# An antibody Fv against a helix-turn-helix regulator

The starting design was an antibody Fv modelled against a helix-turn-helix transcriptional regulator from *Pyramidobacter piscolens*.

Target: MLEAKRVFSLRLRKARQAAGMTQRETAEALNMGVRHYQDLEAGRTLSSVGGIMSIADLFDLSTDYLLGRTNHI

Starting design: VH: QVQLQQSGPELVKPGVSVKISCKASGYTFTSYVMYWVKQRPGQGLEWIGWIFPDDGLTKYNEKFKGKATLTADTSSSTASMQLSSLTSEDSAVYFCARLGQYGLDYWGQGTSVTVSS VL: DIVLTQSPASLAVSLGQRATISCRASESNRFDEYYGANWYQQKPGQPPKLLIYRGSNLQSGIPARFSGSGSRTDFTLTINPVEADDVATYYCQQFVGTTATFGSGTKLEIK

Predicted complex (target, then binder):
């Protein structure tokens, strides 16, 4: 769980940066508060299943990549 | 001032490989995604792939999987692209470009690769 | 896969007049408001230069006579007034997730 939370937060940050988006823009696109998004990116909290799916859709990534089940983006 | 200095032109025969380098200065190399872009003579721009220099994470355009290999050396602040099994279709100018916050804000000068028999 | 089609492929405009370049994406997604078009200028023998990012935002150091507009699948670059220094090829570009696509290009000439 701690390792999965760390991998998710790091891959979330990298996906956002590779897409050229700010944390505020990303939070807005995901229909969530900026502080909640920042907690996800910092690894302070976990995303729901629905949240993970929305993030995967936004960045066109697999959920397996975001969850650390594969290293293939 | 941000600068991306690419290696010089390459004239090579079909079937060999070539490695193009892109040396970054004026910014924190590991903080920005590096893009690679192909431009054939008289034609448009085509995305090859990108690399995060901090840990080497890459993504490739499907057309370039198996053709291009992206690497980064953080000690020299240098991103590199190797093009393998060259054909005449690989004759082009190749650019590295830094992804800023919203777009490709700094570009290398380009490296011409000419594949001739 | 998203294809960006620019029109016209080339145009000739008199100095001091308005140039309008269109870019159309082959499809949209629910996040297209966050993937607005970027615009680049490329002069012969030079790398592209970023002019406009995220649809309408002017990059630092770019003259205000360049402007971008549009949304979803239809984007426009306007140059008004056209100056001699503007002879170049112009490309739109879009990010979709972590993927990038460039437009077909539009060559601007002075007549």
């Amino acid at each position: 769980m701690l390792e999965a939370k760390r991998v998710f937060s790091l891959r979330l940050r990298k996906a956002r940066q590779a897409a050229g988006m700010t944390q505020r823009e990303t939070a807005e696109a995901l229909n969530m508060g900026v502080r909640h998004y920042q907690d996800l990116e910092a690894g302070r909290t976990l995303s729901s299943v629905g949240g993970i799916m929305s993030i995967a859709d936004l960045f066109d990534l697999s959920t397996d990549y975001l969850l650390g089940r594969t290293n293939h983006i | 001032q941000v600068q991306l200095q690419q290696s010089g032109p390459e004239l090579v025969k079909p079937g060999v490989s070539v490695k193009i380098s892109c040396k970054a200065s004026g910014y924190t190399f590991t903080s920005y995604v590096m893009y690679w872009v192909k431009q054939r003579p008289g034609q448009g721009l085509e995305w090859i792939g990108w690399i995060f220099p901090d840990d080497g994470l890459t993504k490739y355009n499907e057309k370039f999987k198996g053709k291009a290999t992206l690497t980064a050396d953080t000690s020299s602040s240098t991103a590199s692209m190797q093009l393998s099994s060259l054909t005449s279709e690989d004759s082009a100018v190749y650019f590295c470009a830094r992804l800023g916050q919203y777009g490709l804000d700094y570009w290398g000068q380009g490296t011409s690769v000419t594949v001739s028999s | 896969d998203i294809v960006l089609t620019q029109s016209p492929a080339s145009l000739a405009v008199s100095l001091g007049q308005r140039a309008t370049i269109s870019c159309r994406a082959s499809e949209s997604n629910r996040f297209d408001e966050y993937y607005g078009a970027n615009w680049y200028q490329q002069k012969p023998g030079q790398p592209p230069k970023l002019l406009i990012y995220r649809g309408s935002n002017l990059q630092s150091g770019i003259p205000a006579r360049f402007s971008g507009s549009g949304s979803r699948t239809d984007f426009t670059l306007t140059i008004n007034p056209v100056e001699a220094d503007d002879v170049a090829t112009y490309y739109c570009q879009q990010f979709v997730g972590t993927t990038a696509t460039f437009g077909s290009g539009t060559k601007l000439e002075i007549k």

Numbering runs sequentially along each chain. Antibody residues are marked VH or VL, and unmarked residues belong to the target. All structures and binding outcomes were predicted by computation, and none was measured.

VH Val33, Trp50 and Leu99 and VL Thr98 surrounded Ala18, while VH Asp54 and Asp55 formed salt bridges with Lys14. CDR-L1 lay across Glu28, Ala29, Asp57 and Leu58. Each candidate was compared with the working design, the best found up to that point.

## The pocket around Ala18

VH Leu99Phe lowered computed binding. The CDR-H3 leucine had packed on Ala18, and no reliable pose emerged with phenylalanine. The larger ring may have fitted poorly in these surroundings.

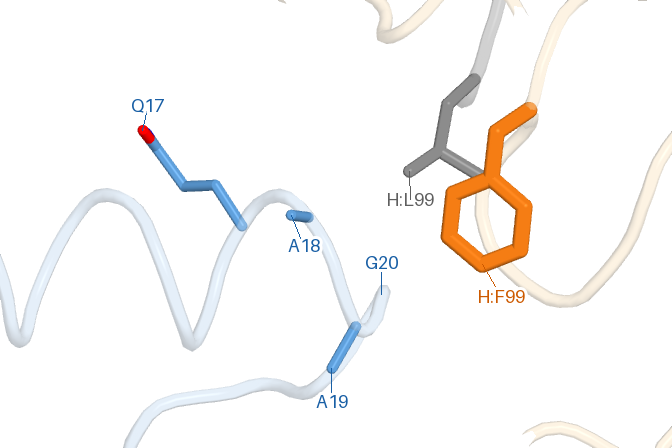
VH Leu99Phe near Gln17 to Gly20, with the old side chain gray, the new one orange and target residues blue. Throughout, dashed lines are the polar contacts of just the one model drawn; the text follows the consensus of the predictions, so the two can differ.

VH Leu99Thr + VH Gln101Ala + VL Tyr34Asn was strongly disfavored by the calculation. The original residues had covered Ala18, Thr22 and the Glu28–Ala29 pair, respectively. Each replacement was smaller, suggesting lost packing, although the pose was too uncertain to confirm this.

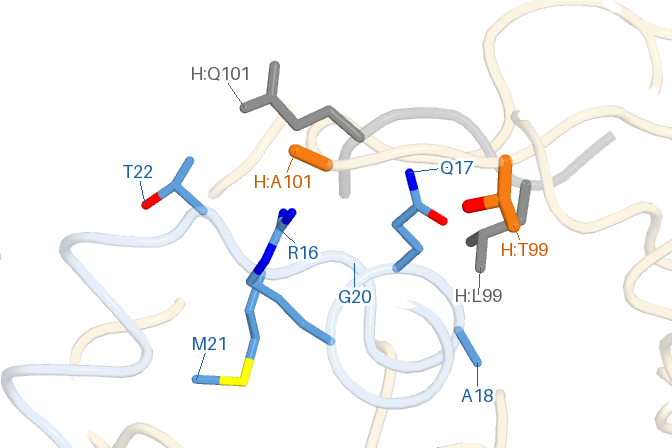
VH Gln101Ala + VH Leu99Thr beside Gln17, Ala18, Gly20 and Thr22.

With VH Val33Ala + VH Asp55Leu + VL Arg54Trp + VL Thr98Ser, computed binding fell sharply and no dependable pose remained. The substitutions trimmed side chains around Ala18 and removed charges that had paired with Lys14 and Glu25. Their separate costs were unknown.

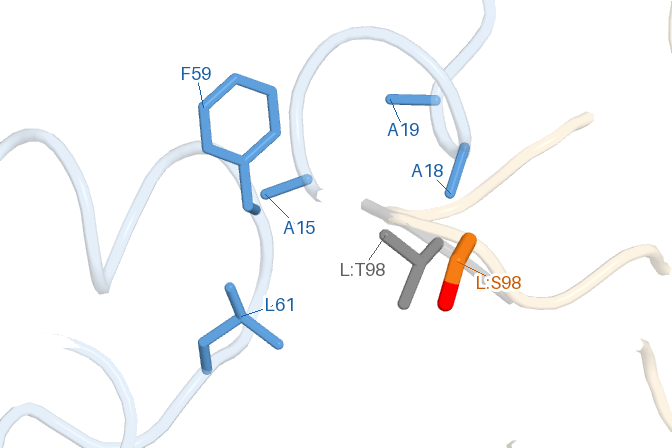
VL Thr98Ser, overlaid on the earlier pose, near Ala15, Ala18 and Phe59.

VH Leu57Tyr + VL Tyr34Val + VL Gly97Leu + VL Thr98Ile was also heavily disfavored in the calculation, with no clear placement. VL Gly97 had grazed Ala19 and Leu58 to Asp60, beside VL Thr98 on Ala15 and Ala18. Added bulk could have crowded this part of CDR-L3.

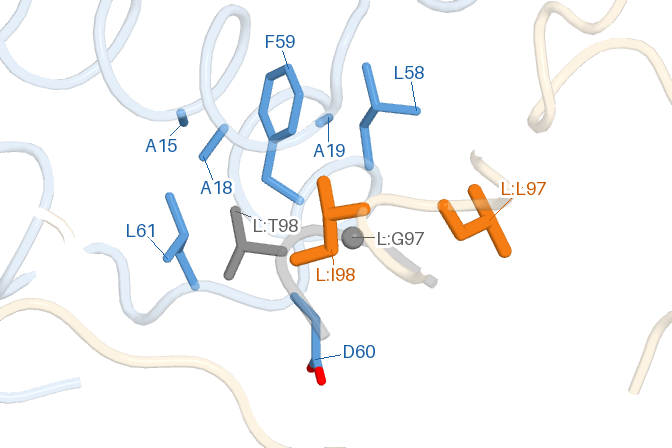
VL Thr98Ile + VL Gly97Leu near Ala15, Ala18, Ala19 and Leu58 to Leu61.

## The VL loops and the Asp57–Leu61 segment

VL Tyr35Asn alone sent computed binding far down. The tyrosine had packed against Leu58 and hydrogen-bonded to its backbone. Asparagine is polar too, but probably lacked the reach and ring surface to do both jobs, and the complex could not be modelled confidently.

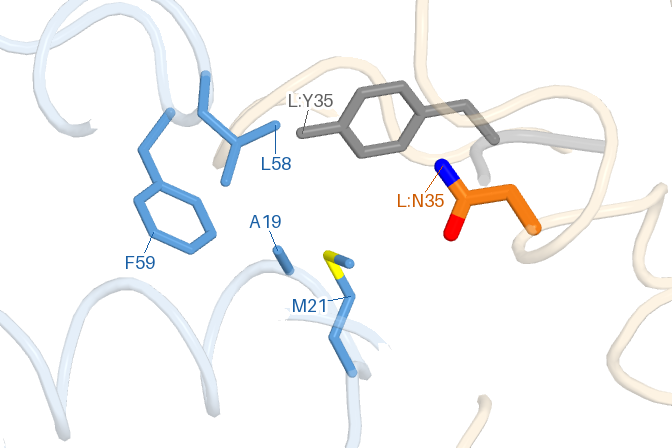
VL Tyr35Asn beside Ala19, Met21, Leu58 and Phe59.

VL Arg54Pro raised computed binding and became the working design. The CDR-L2 arginine's salt bridge to Glu25 and hydrogen bond to the Gly20 backbone disappeared, as did VH Gln101's packing on Thr22. Proline made no lasting contact, but VL Thr98 gained packing and backbone hydrogen bonding at Phe59, and VL Thr99 bonded to Asp60. The benefit therefore seemed indirect, perhaps a better seating of CDR-L3.

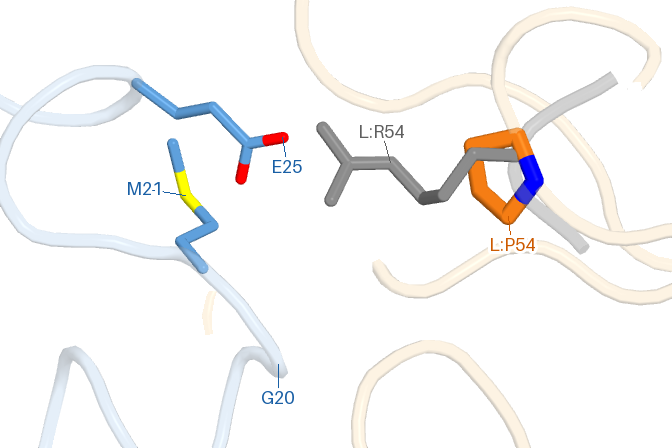
VL Arg54Pro near Gly20, Met21 and Glu25.

The calculation strongly disfavored VH Asp54Gln + VH Leu99Arg + VH Tyr102Asn + VL Arg30Asn and gave no trustworthy pose. Neutral amides could not reproduce the salt bridges to Lys14 and Asp57, and a charged arginine was plausibly a poor partner for the methyl group of Ala18.

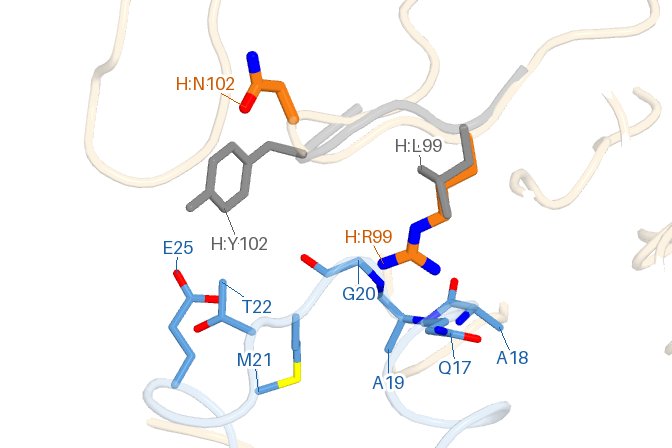
VH Leu99Arg + VH Tyr102Asn, overlaid on the earlier pose, near Ala18, Gly20, Thr22 and Glu25.

VH Leu99Phe + VL Pro54Arg + VL Thr99Asn produced a large drop in computed binding. It rebuilt the first candidate with a further substitution at the hydrogen bond to Asp60. The pose was again unresolved, so the fate of that bond was unknown.

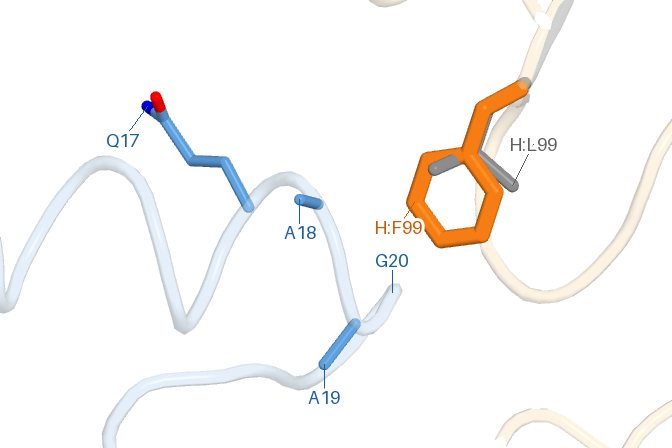
VH Leu99Phe, overlaid on the earlier pose, near Gln17 to Gly20.

Computed binding went down steeply for VH Leu57Ala + VL Tyr34Ile + VL Thr98Trp + VL Thr99Arg. Side chains on Lys14, Tyr65, Glu28 and Ala29 shrank, while the CDR-L3 threonines at Phe59 and Asp60 gave way to much larger residues. Lost packing and crowding were both possible, with no firm pose to distinguish them.

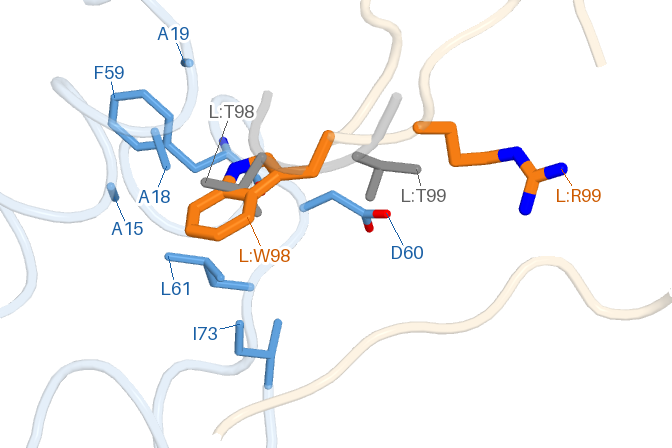
VL Thr98Trp + VL Thr99Arg near Ala15, Ala18, Phe59, Asp60 and Leu61.

VH Gln101Pro + VH Tyr102Gly + VL Phe31Tyr + VL Gln59Ala left computed binding essentially level, and the working design was retained. The replaced CDR-H3 residues had only brushed the target, and VL Gln59 had no stable contact. VL Tyr31 gave up Ala29 but bonded to the Ser54 backbone. Elsewhere, VH Leu99 gained Gly20, while VH Lys59 and VL Tyr35 lost hydrogen bonds, so gains and losses may have cancelled.

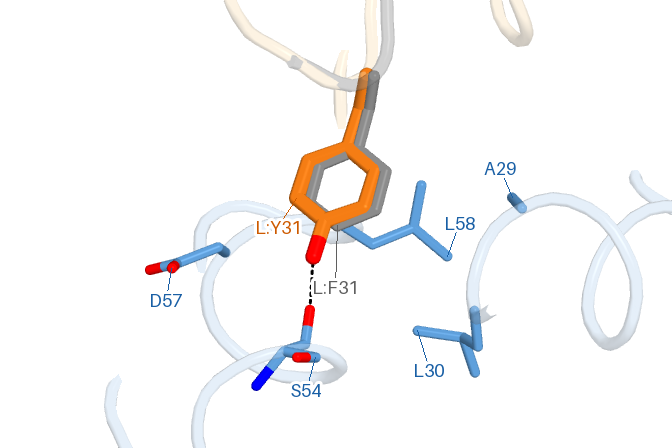
VL Phe31Tyr beside Ala29, Ser54, Asp57 and Leu58.

## CDR-H2 and the Lys14–Tyr65 surface

VH Leu57Trp was disfavored by the calculation. The indole kept leucine's contacts with Lys14 and Tyr65, reached Ala15 and Ile73, and hydrogen-bonded to Tyr65. VH Trp50 lost Ile73, but the contacts did not clearly explain the decline.

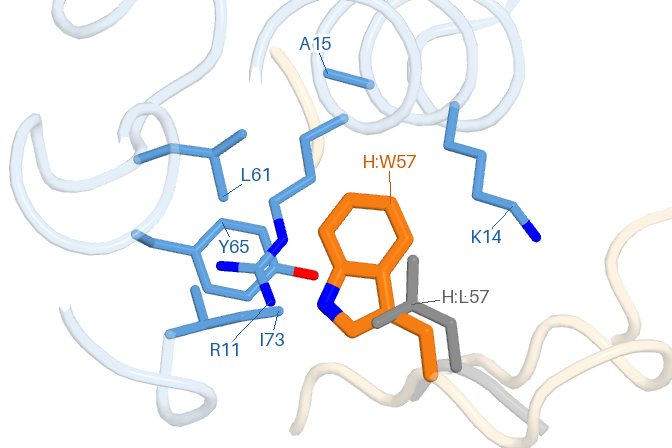
VH Leu57Trp among Lys14, Ala15, Tyr65 and Ile73.

VH Leu57Trp + VH Thr58Phe + VL Phe95Asn was strongly favored by the calculation, and all three substitutions entered the working design. The tryptophan now spread across Arg11, Lys14, Ala15, Leu61 and Tyr65, still bonding to Tyr65, which also bonded to the backbone of VH Phe58. Where VL Phe95 had merely grazed Ala19, asparagine hydrogen-bonded to the Ala18 backbone. VH Ser31 and Val33 also engaged Gln17. Since the tryptophan alone had been disfavored, the gain apparently required one or both companions.

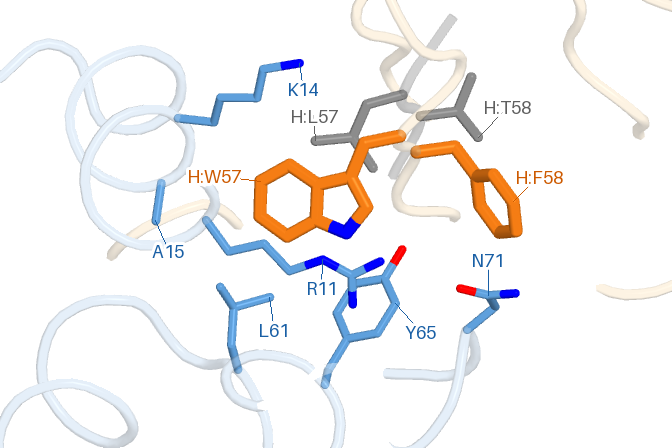
VH Leu57Trp + VH Thr58Phe near Arg11, Lys14, Leu61 and Tyr65.

VH Trp57Leu + VH Phe58Thr + VH Leu104Ile + VL Phe31Tyr brought computed binding down. VH Leu57 touched only Lys14, the CDR-H2 hydrogen bonds to Tyr65 vanished, and VL Tyr31 lost Ala29. VH position 104 stayed out of contact. Because VL Asn95 remained, the result suggested that the CDR-H2 pair had contributed to the earlier gain.

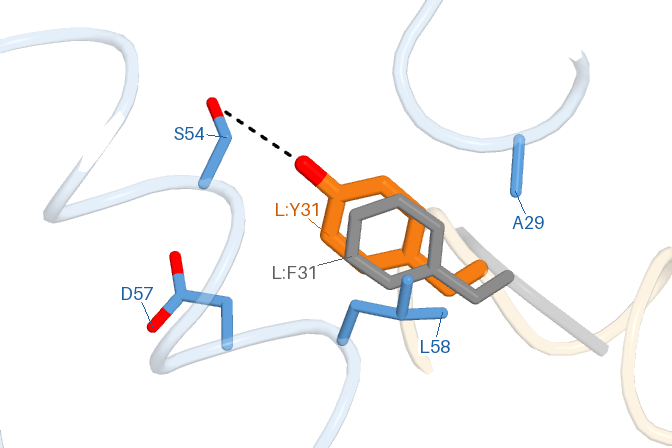
VL Phe31Tyr near Ala29, Ser54, Asp57 and Leu58.

The calculation disfavored VH Val33Thr + VH Trp50Met + VL Tyr34Phe. VH Thr33 exchanged packing on Gln17 for a bond to the Ala18 backbone, VH Met50 still covered Ala18, and VL Phe34 shifted from Glu28 toward Met21 and Leu58. However, Lys14 lost its salt bridge with VH Asp54 and its packing with VH Phe52, which may have outweighed the new contacts.

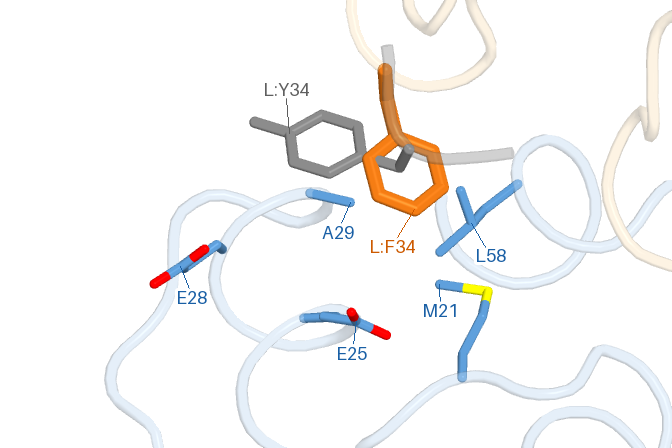
VL Tyr34Phe among Met21, Glu28, Ala29 and Leu58.

For VH Trp57Leu + VL Asn95Leu + VL Thr99Arg, computed binding was far lower. VL Arg99 made a salt bridge with Asp60, but VL Leu95 had no polar group to bond to the Ala18 backbone. VH Leu57 retained only Lys14 and Tyr65, and VH Phe58 lost its hydrogen bond. The new charge pair apparently could not offset these losses.

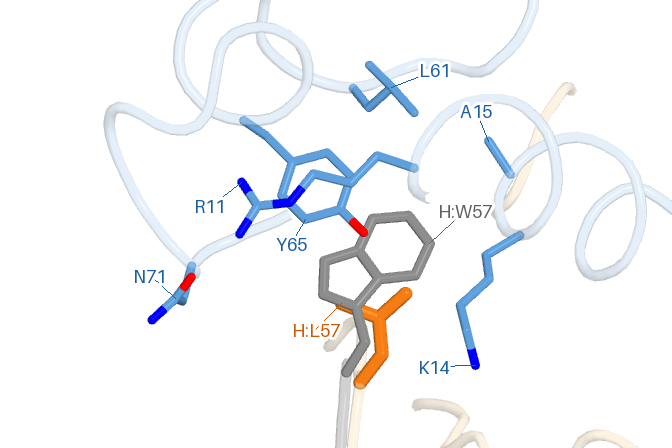
VH Trp57Leu beside Arg11, Lys14, Ala15, Leu61 and Tyr65.

## The Gly20–Thr22 loop

Computed binding went up with VH Leu99Phe + VL Gly36Pro + VL Pro54Arg + VL Gly55Asn, which became the working design. VH Phe99 moved from Ala18 to Gly20, joined by VL Pro36, whose predecessor had made no stable contact. Glycine has no side chain, so rings can lie close against its backbone. VL Arg54 regained Glu25 and packed on Thr22, VL Asn55 stayed clear, and several VH contacts with Gln17 were lost. VH Phe99 had appeared in disfavored candidates earlier, so its fit probably depended on the surrounding substitutions.

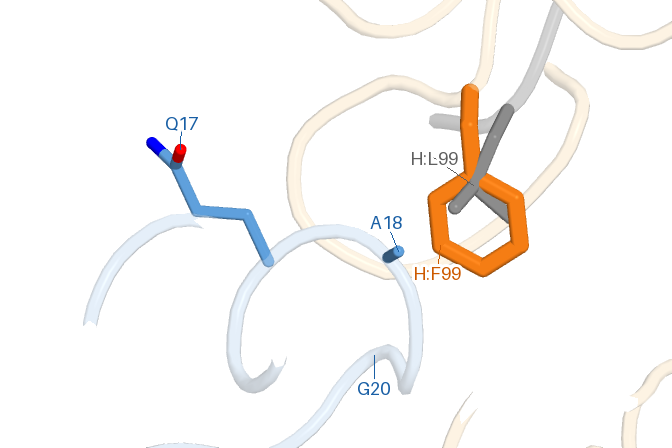
VH Leu99Phe near Gln17, Ala18 and Gly20.

VH Tyr35Pro + VH Tyr102Leu + VL Thr99Asn reduced computed binding. Proline lost the tyrosine's hydrogen bond to the Ala18 backbone, and leucine no longer covered Gly20 and Thr22. VL Asn99 preserved the bond to Asp60, making the missing tyrosines the likelier cause.

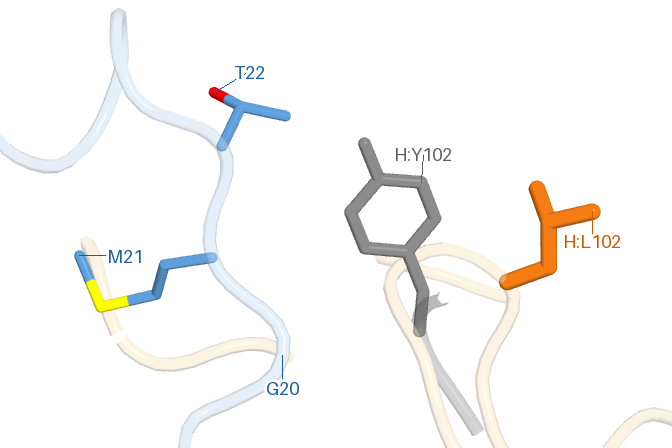
VH Tyr102Leu near Gly20, Met21 and Thr22.

## The whole interface

The best design carried VH Leu57Trp + VH Thr58Phe + VH Leu99Phe + VL Gly36Pro + VL Gly55Asn + VL Phe95Asn, with VL Arg54 restored. The calculation favored it strongly over the start and modelled its interface with confidence.

Final design: VH: QVQLQQSGPELVKPGVSVKISCKASGYTFTSYVMYWVKQRPGQGLEWIGWIFPDDGWFKYNEKFKGKATLTADTSSSTASMQLSSLTSEDSAVYFCARFGQYGLDYWGQGTSVTVSS VL: DIVLTQSPASLAVSLGQRATISCRASESNRFDEYYPANWYQQKPGQPPKLLIYRNSNLQSGIPARFSGSGSRTDFTLTINPVEADDVATYYCQQNVGTTATFGSGTKLEIK

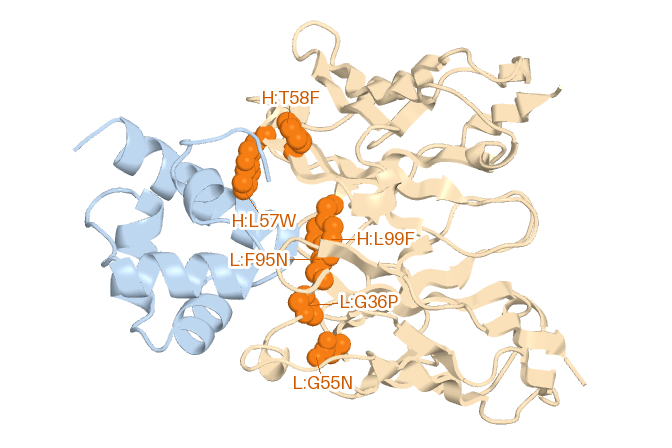
The final complex, with the target pale blue, the binder pale orange and side chains that differ from the start as orange spheres.

The predictions favored enclosing Ala18 with aromatics at VH 50 and 52, while VH Tyr35 and VL Asn95 hydrogen-bonded to its backbone. They favored rings against Gly20, supplied by VH Phe99, VH Tyr102 and VL Pro36, and the broad face of VH Trp57 between Arg11 and Tyr65, accompanied by VH Phe58. On the VL side, Leu58 suited the long aromatic donor VL Tyr35, and Phe59 and Asp60 suited small polar residues at VL 98 and 99. Complementary charges completed the preferred surface: VH Asp54 and Asp55 at Lys14, VH Lys59 at Asp60, and VL Arg30 at Asp57. VL Arg54 at Glu25 was useful, if at all, only in some contexts.

The calculations argued most directly against shortening VL Tyr35 to asparagine or installing VH Trp57 or Phe99 without supporting changes. Combined substitutions also cautioned against bulk at VL 97 and 98, loss of the acids facing Lys14, and removal of the hydrogen bonds to the Ala18 backbone.